# Remodelling an antibody interface with a Streptomycetaceae DUF4982 domain-containing protein

Target sequence: MGRSHHFHLDQGGHSITVNIGPGRDGEIELLVNGKVVAYQKAHGTGLNLLTGELPDDPARVFRVRIREPRLVPSAPRCTLELDGVERPMPERHIV

Starting antibody Fv: VH: QVQLVQSGAEVKKPGASVKVSCKASGYTFTDHSIHWVRQAPGQGLEWVGWILPYDGDKFYAQKFRGRVTMTRDTSISTAYMELSRLRSDDTAVYYCARLSFGSPSRYGILNPWGRGTLVTVSS VL: QAVLTQPPSVSGAPGQRVTISCTGSSSNIGAGNLVHWYQQLPGTAPKLLIYENNKRASGVPDRFSGSKSGTSASLAITGLQAEDEADYYCQSIDLISQEDVFGGGTQLTVL

Predicted structure:
Amino acid sequence: MGRSHHFHLDQGGHSITVNIGPGRDGEIELLVNGKVVAYQKAHGTGLNLLTGELPDDPARVFRVRIREPRLVPSAPRCTLELDGVERPMPERHIV
Amino acid sequence: QVQLVQSGAEVKKPGASVKVSCKASGYTFTDHSIHWVRQAPGQGLEWVGWILPYDGDKFYAQKFRGRVTMTRDTSISTAYMELSRLRSDDTAVYYCARLSFGSPSRYGILNPWGRGTLVTVSS
Amino acid sequence: QAVLTQPPSVSGAPGQRVTISCTGSSSNIGAGNLVHWYQQLPGTAPKLLIYENNKRASGVPDRFSGSKSGTSASLAITGLQAEDEADYYCQSIDLISQEDVFGGGTQLTVL
């Protein structure tokens, strides 16, 4: 049984959140400013890619990479790719 | 202009280690991962792994796990790849390449590439 | 064994059209992942040619084009010229291994 995971980053005036449900086949939600913009059931591949848009004028497309580190048991890692820049998304605890 | 300048050719004996450097210029070093790709003589391209200089996060191809270490020094905009317990079949040109993103899809491309570093492993 | 399968060689006469296939699987190209193409001239580093399936890198003539369908991608070169003689590699990402994966490479010979 896996834990749920929550990642968050404020970038470019927007709030970007990734929620991963418990278990290997957990559901992945991508939120922008509190609204779900993408959803994917994890396929047990270890790498999941989700694309979203920031509500700018013009809209800005971004991608999130979600991966499990191999060889060492640890929490998933989450990276934001926006405007040609890669940034790690910190994990947050939800009470 | 974006450049990746790699260290010079190396000759090593089996069982030794090699550390190849890749100095970046012309962009913000911490904004893009550096990928390492090797090519044995007369062979195709083989992906080794990446490092993100922002926080040092990294990921290695399974074939190299346990033998490769990727590091960086953000003060001199330089990435490193170290390969240990060298074998003769590690003889290859080792390239560094910057991950970049095209618009409107944000999926990574390798551009530019360094000129490559020849590592020769011979007894 | 390369994860993506390319023919080892193709050839064509000047002015003709050639295509280079790149066949993957449901965990890479078939998962909807993008395909990139690199050109490698003899003795040089690879250079980006086509990115995101069908977009030309800066300075690449429009006689180069790319496409993707199902688990496969294709690079097409029309109006073949002597300077097109090179090795060509496709690349994608594999969701199971989490690795960037290359094709085995295709040597293009201009007759």

Numbering runs sequentially along each chain, without an antibody scheme. Binder residues are marked HC (heavy chain) or LC (light chain), and unmarked residues belong to the target.

The site lay mostly on β-strands and had three parts. LC CDR3 covered a hydrophobic patch at Leu47 and Leu49. HC CDR2 faced the basic Arg67, Arg70 and Arg77. The stretch from Gly84 to Pro88 met all three HC loops, with HC CDR3 also reaching Thr51 and Arg63.

All structures and outcomes here were computed by structure prediction, and none was confirmed experimentally. Each variant was built on and compared with the reference, the best design up to that point.

## LC Leu95→Thr and LC Gln98→Asn

This pair was predicted to bind far worse than the starting design. LC Leu95 had rested against Thr45, Leu47 and Leu49 and paired its backbone with Leu47, while LC Gln98 hydrogen-bonded to the backbone of Gly46 and Glu68. The variant could not be placed reliably on the target. Threonine offers less hydrophobic surface and asparagine less reach, so either could have been responsible.

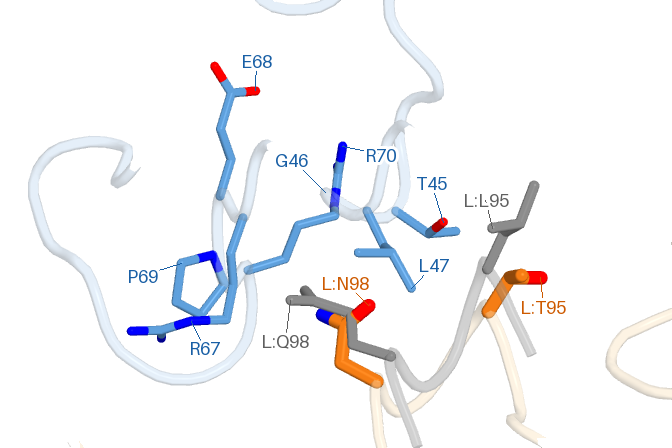
LC Leu95→Thr and LC Gln98→Asn near Thr45, Gly46, Leu47 and Glu68, with old side chains gray, new ones orange and target residues blue. Here and below, any dashes link polar atoms that lie close in one sampled model; the text counts only contacts that most of the models share.

## LC Ile93→Trp and LC Ile96→Trp

Two tryptophans in the same loop were predicted to impair binding severely. LC Ile93 had touched Leu47, and LC Ile96 had made a backbone hydrogen bond with Arg70. No dependable complex emerged afterwards, perhaps because at least one indole was too large to fit.

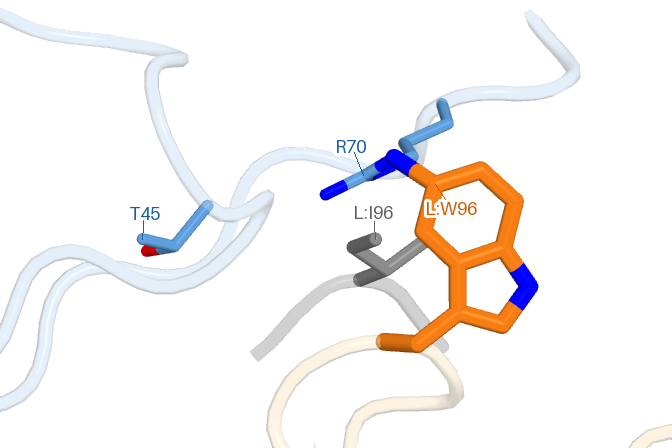
LC Ile96→Trp beside Thr45 and Arg70.

## HC Phe101→Tyr

With tyrosine at HC 101, the antibody was predicted to bind more weakly. The ring still lay against Glu81, Gly84 and Glu86, and it gained a hydrogen bond to Glu86. That bond may not have repaid the cost of stripping water from the hydroxyl, although the contacts alone did not explain the loss.

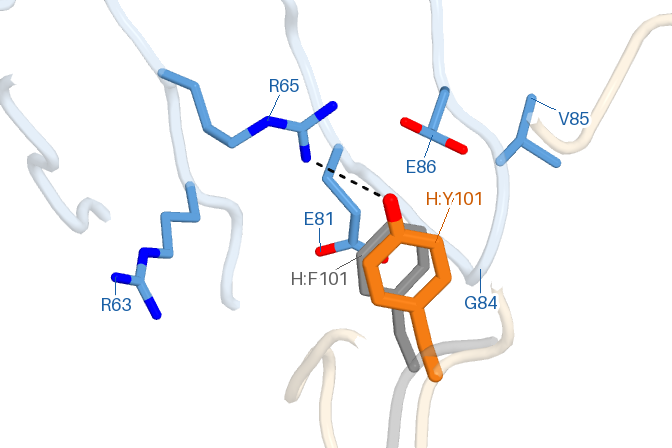
HC Phe101→Tyr among Glu81, Gly84 and Glu86.

## LC Leu95→Lys

The lysine variant was predicted to bind much more weakly. Leucine had covered Leu47 and Leu49, whereas lysine left the binding mode uncertain. A charge was probably unwelcome on this hydrophobic patch. As a single replacement, it showed that LC 95 was sensitive in its own right.

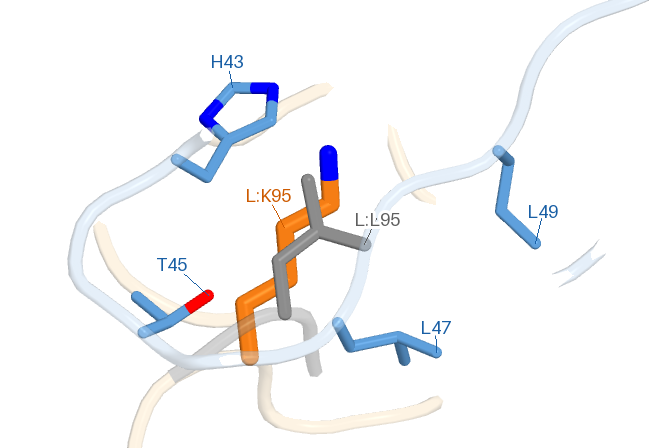
LC Leu95→Lys beside Thr45, Leu47 and Leu49.

## HC Tyr54→Arg and HC Phe101→Tyr

Together these replacements were predicted to impair binding greatly. HC Tyr54 had lain against Arg87 and Pro88, and the variant had no trustworthy pose. Since HC Phe101→Tyr alone had cost less, the arginine probably added to the damage, plausibly by repelling Arg87.

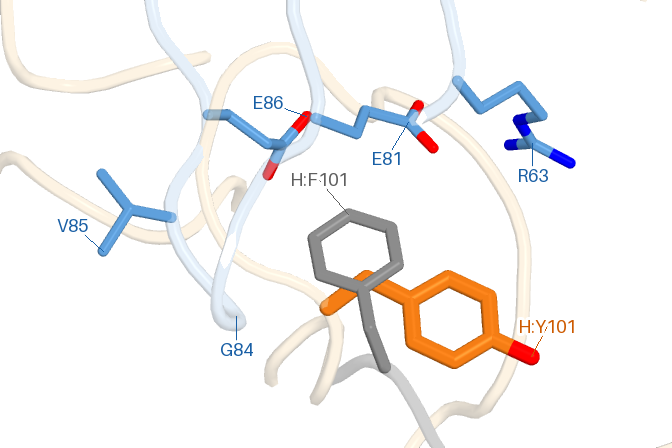
HC Phe101→Tyr near Glu81, Gly84 and Glu86, with the variant laid onto the reference pose.

## HC Tyr107→Glu and LC Leu95→Phe

This variant was predicted to bind worse. HC Tyr107 had hydrogen-bonded to Thr51 and leaned on Arg63, but the new complex was too uncertain to show whether glutamate paired with that arginine. Loss of the HC ring and crowding of the leucine patch by LC Phe95 were both possible causes.

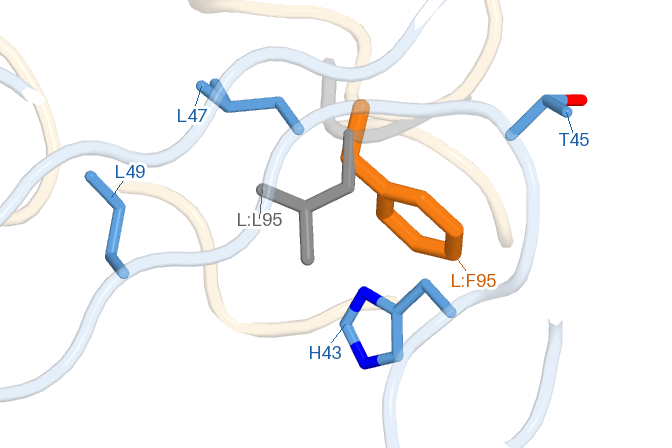
LC Leu95→Phe near Thr45, Leu47 and Leu49.

## LC Ile96→Phe

Phenylalanine here was predicted to leave binding essentially unchanged, and the starting design remained the reference. Packing against Arg70 took the place of the backbone hydrogen bond to it. Elsewhere, HC Phe101 picked up Val85, and HC Arg65 no longer sat near the like-charged Arg70. These changes apparently balanced out.

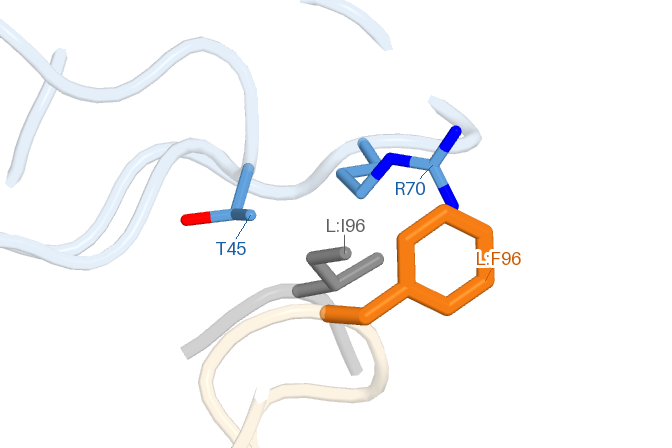
LC Ile96→Phe with Thr45 and Arg70.

## HC Tyr107→Trp and LC Leu34→Asp

This combination was predicted to improve binding and became the reference. HC Trp107 gave up the tyrosine's hydrogen bond to Thr51 but packed against Thr51, Phe62 and Arg63, while HC Trp50 lost touch with Arg67. LC 34 made no consistent target contact before or after. The broader indole was therefore the likelier contributor, though an indirect effect of the aspartate could not be excluded.

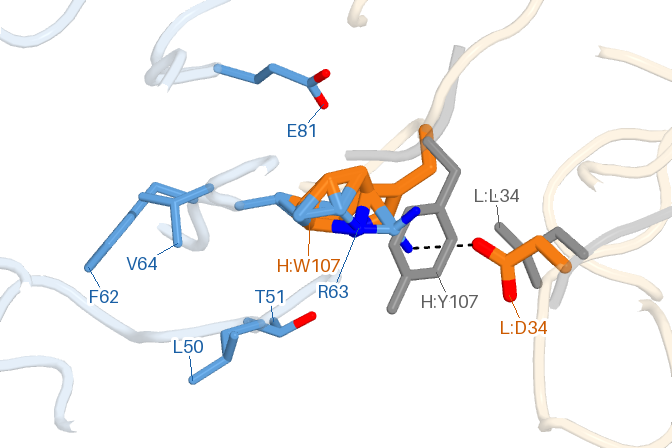
HC Tyr107→Trp and LC Leu34→Asp, shown with Thr51, Phe62 and Arg63.

## HC Arg106→Ser and LC Asn33→Thr

The resulting variant was predicted to bind more tightly, and both replacements were kept. In the reference, HC Arg106 had no persistent partner on the target; serine just grazed Arg63. LC 33 lost a marginal contact with Leu49. Meanwhile, HC Ser105 gained a backbone hydrogen bond to Arg63, and HC Trp50 returned to Arg67. Removing a bulky cation may have helped the loop approach Arg63, but the two replacements were not separated here.

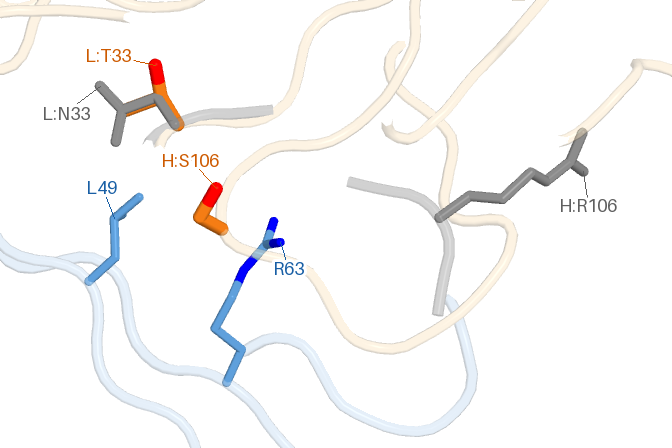
HC Arg106→Ser and LC Asn33→Thr with Leu49 and Arg63, the old binder laid onto the new pose.

## HC Gly108→Ser

Serine at HC 108 was predicted to improve binding, and it was carried forward. Glycine had only brushed Arg63, and serine had no stable target contact at all. Around it, however, backbone hydrogen bonding to Arg63 shifted from HC Ser105 to HC Gly102 and HC Pro104, and HC Trp50 gained contact with the target's Arg65. The benefit thus seemed indirect, perhaps because a less flexible residue favored a better-fitting loop shape.

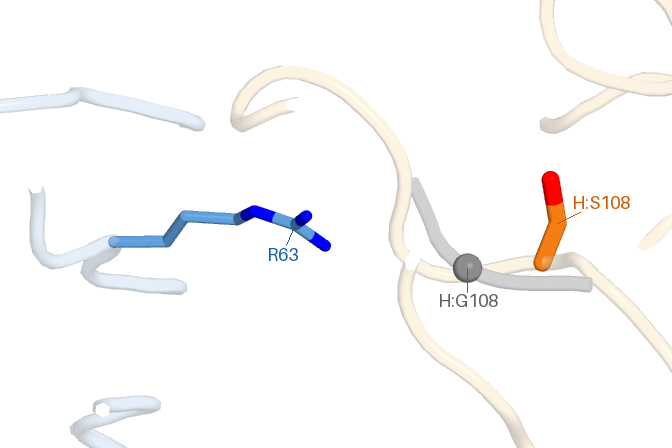
HC Gly108→Ser shown with Arg63.

## HC Phe101→Asp and HC Trp107→Ser

Replacing both aromatics was predicted to impair binding sharply. By now HC Trp107 touched a broad surface comprising Leu49, Arg63, Val64, Arg65, Thr79, Glu81 and Glu86, and HC Phe101 shared part of it. Without them, no convincing complex formed. Serine could hardly fill the indole's space, and aspartate would have faced Glu81 and Glu86, so both lost packing and repulsion were plausible.

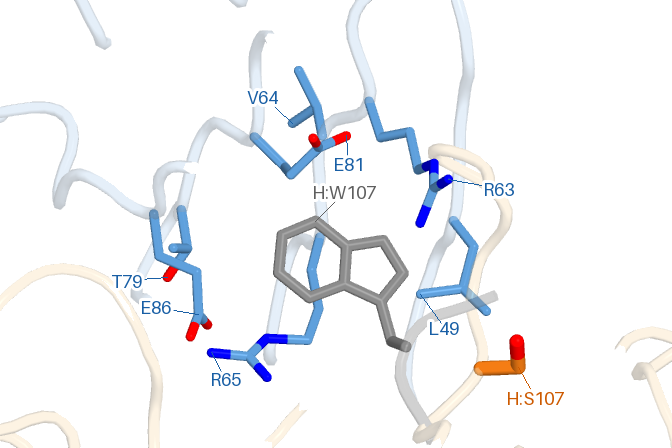
HC Trp107→Ser near Leu49, Arg63, Arg65 and Glu81, with the variant laid onto the reference pose.

## HC Asp55→Asn and HC Phe59→Tyr

With these replacements, the antibody was predicted to bind far more weakly. HC Asn55 stayed on Pro88 but lost the aspartate's salt bridge to Arg77, and HC Tyr59 kept Arg67 but let go of Arg70. The bridge from HC Asp57 to Arg67 also disappeared, along with some packing by HC Trp50 and HC Trp107. New hydrogen bonds between LC Gln98 and Arg67 evidently did not compensate. Weakened charge pairing was a reasonable explanation, although the tyrosine may have shared the blame.

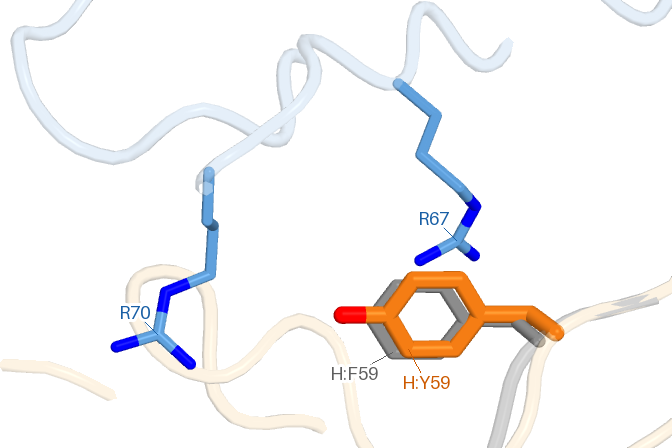
HC Phe59→Tyr beside Arg67 and Arg70.

## HC Asp31→His and LC Gln98→Tyr

This variant was predicted to bind much worse. HC Asp31 had combined a salt bridge to Arg87 with backbone pairing to Glu86. In the reference, LC Gln98 hydrogen-bonded to the backbone of Thr45 and Glu68. The variant's placement was unresolved, but histidine would be expected to forfeit the salt bridge, and tyrosine could not easily mimic the amide.

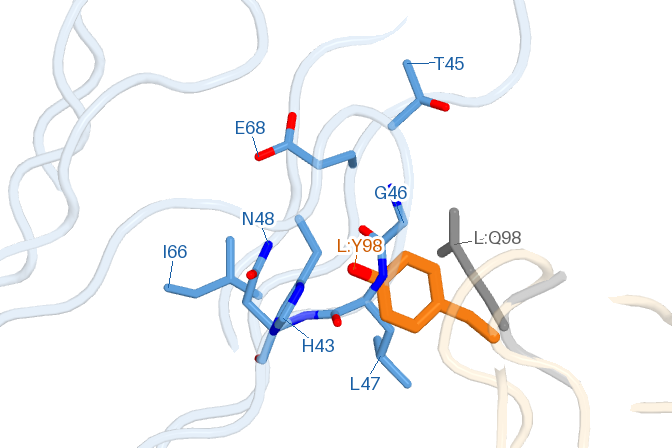
LC Gln98→Tyr near Thr45, Gly46, Leu47 and Glu68, with the variant laid onto the reference pose.

## HC Gly102→Leu and HC Ser106→Arg

Introducing leucine while restoring arginine was predicted to impair binding heavily. HC Arg106 made a backbone hydrogen bond to Arg63, but those from HC 102 and HC Pro104 vanished, and HC Leu102 found no lasting contact. HC Trp50 also left the target's Arg65. The loop may have needed glycine's backbone freedom, a small residue at HC 106, or both.

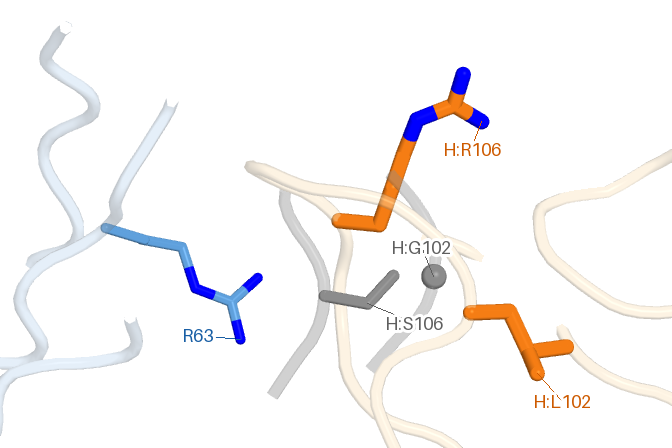
HC Gly102→Leu and HC Ser106→Arg around Arg63.

## HC Tyr54→Asp

The aspartate variant was predicted to bind worse. It kept contact with Pro88, which HC Leu52 now also touched, but lost the ring's packing against Arg87 and formed no salt bridge in exchange. That arginine, already paired with HC Asp31, seemed better served by an aromatic face than by another carboxylate.

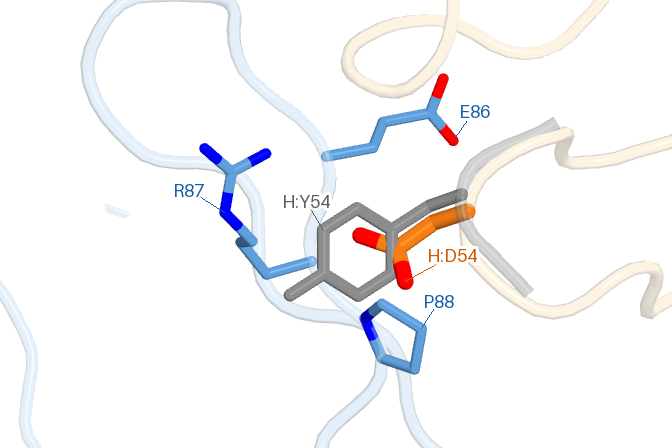
HC Tyr54→Asp beside Glu86, Arg87 and Pro88.

## The final design

The best design carried HC Arg106→Ser, HC Tyr107→Trp, HC Gly108→Ser, LC Asn33→Thr and LC Leu34→Asp. It was predicted to bind far better than the start, with a confidently modelled interface.

Final sequence: VH: QVQLVQSGAEVKKPGASVKVSCKASGYTFTDHSIHWVRQAPGQGLEWVGWILPYDGDKFYAQKFRGRVTMTRDTSISTAYMELSRLRSDDTAVYYCARLSFGSPSSWSILNPWGRGTLVTVSS VL: QAVLTQPPSVSGAPGQRVTISCTGSSSNIGAGTDVHWYQQLPGTAPKLLIYENNKRASGVPDRFSGSKSGTSASLAITGLQAEDEADYYCQSIDLISQEDVFGGGTQLTVL

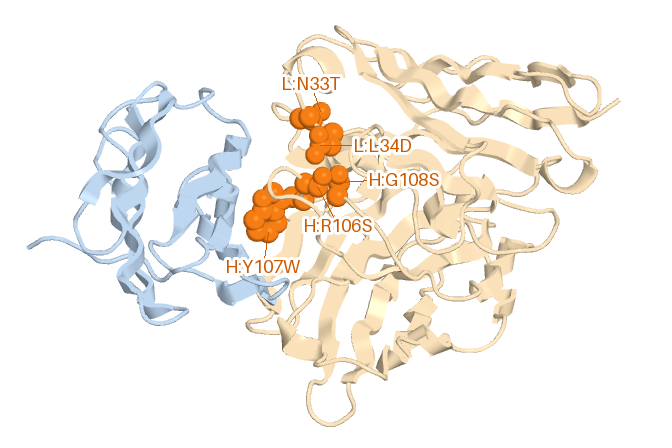
The whole final complex, with the target pale blue, the binder pale orange and side chains that differ from the start as orange spheres.

## What the predictions favored

At the surface around Arg63, Glu81 and Glu86, the predictions favored aromatic packing from phenylalanine at HC 101 and tryptophan at HC 107. They also favored small residues at HC 102, 106 and 108, which apparently let the loop backbone engage Arg63.

Around this core, the preferred design met the target's arginines with aspartates at HC 31, 55 and 57 and rings at HC 50, 54 and 59. It covered Leu47 and Leu49 with aliphatic residues at LC 93 and 95, and reached the target backbone with glutamine at LC 98. Several of these preferences rested only on paired replacements, and HC 50 and 57 were never varied.

The clearest things to avoid were lysine on the leucine patch, an added hydroxyl at HC 101 and a charged residue in place of the ring at HC 54. Variants that stripped the aromatics from HC CDR3 or removed a salt-bridging aspartate were also predicted to bind much more weakly.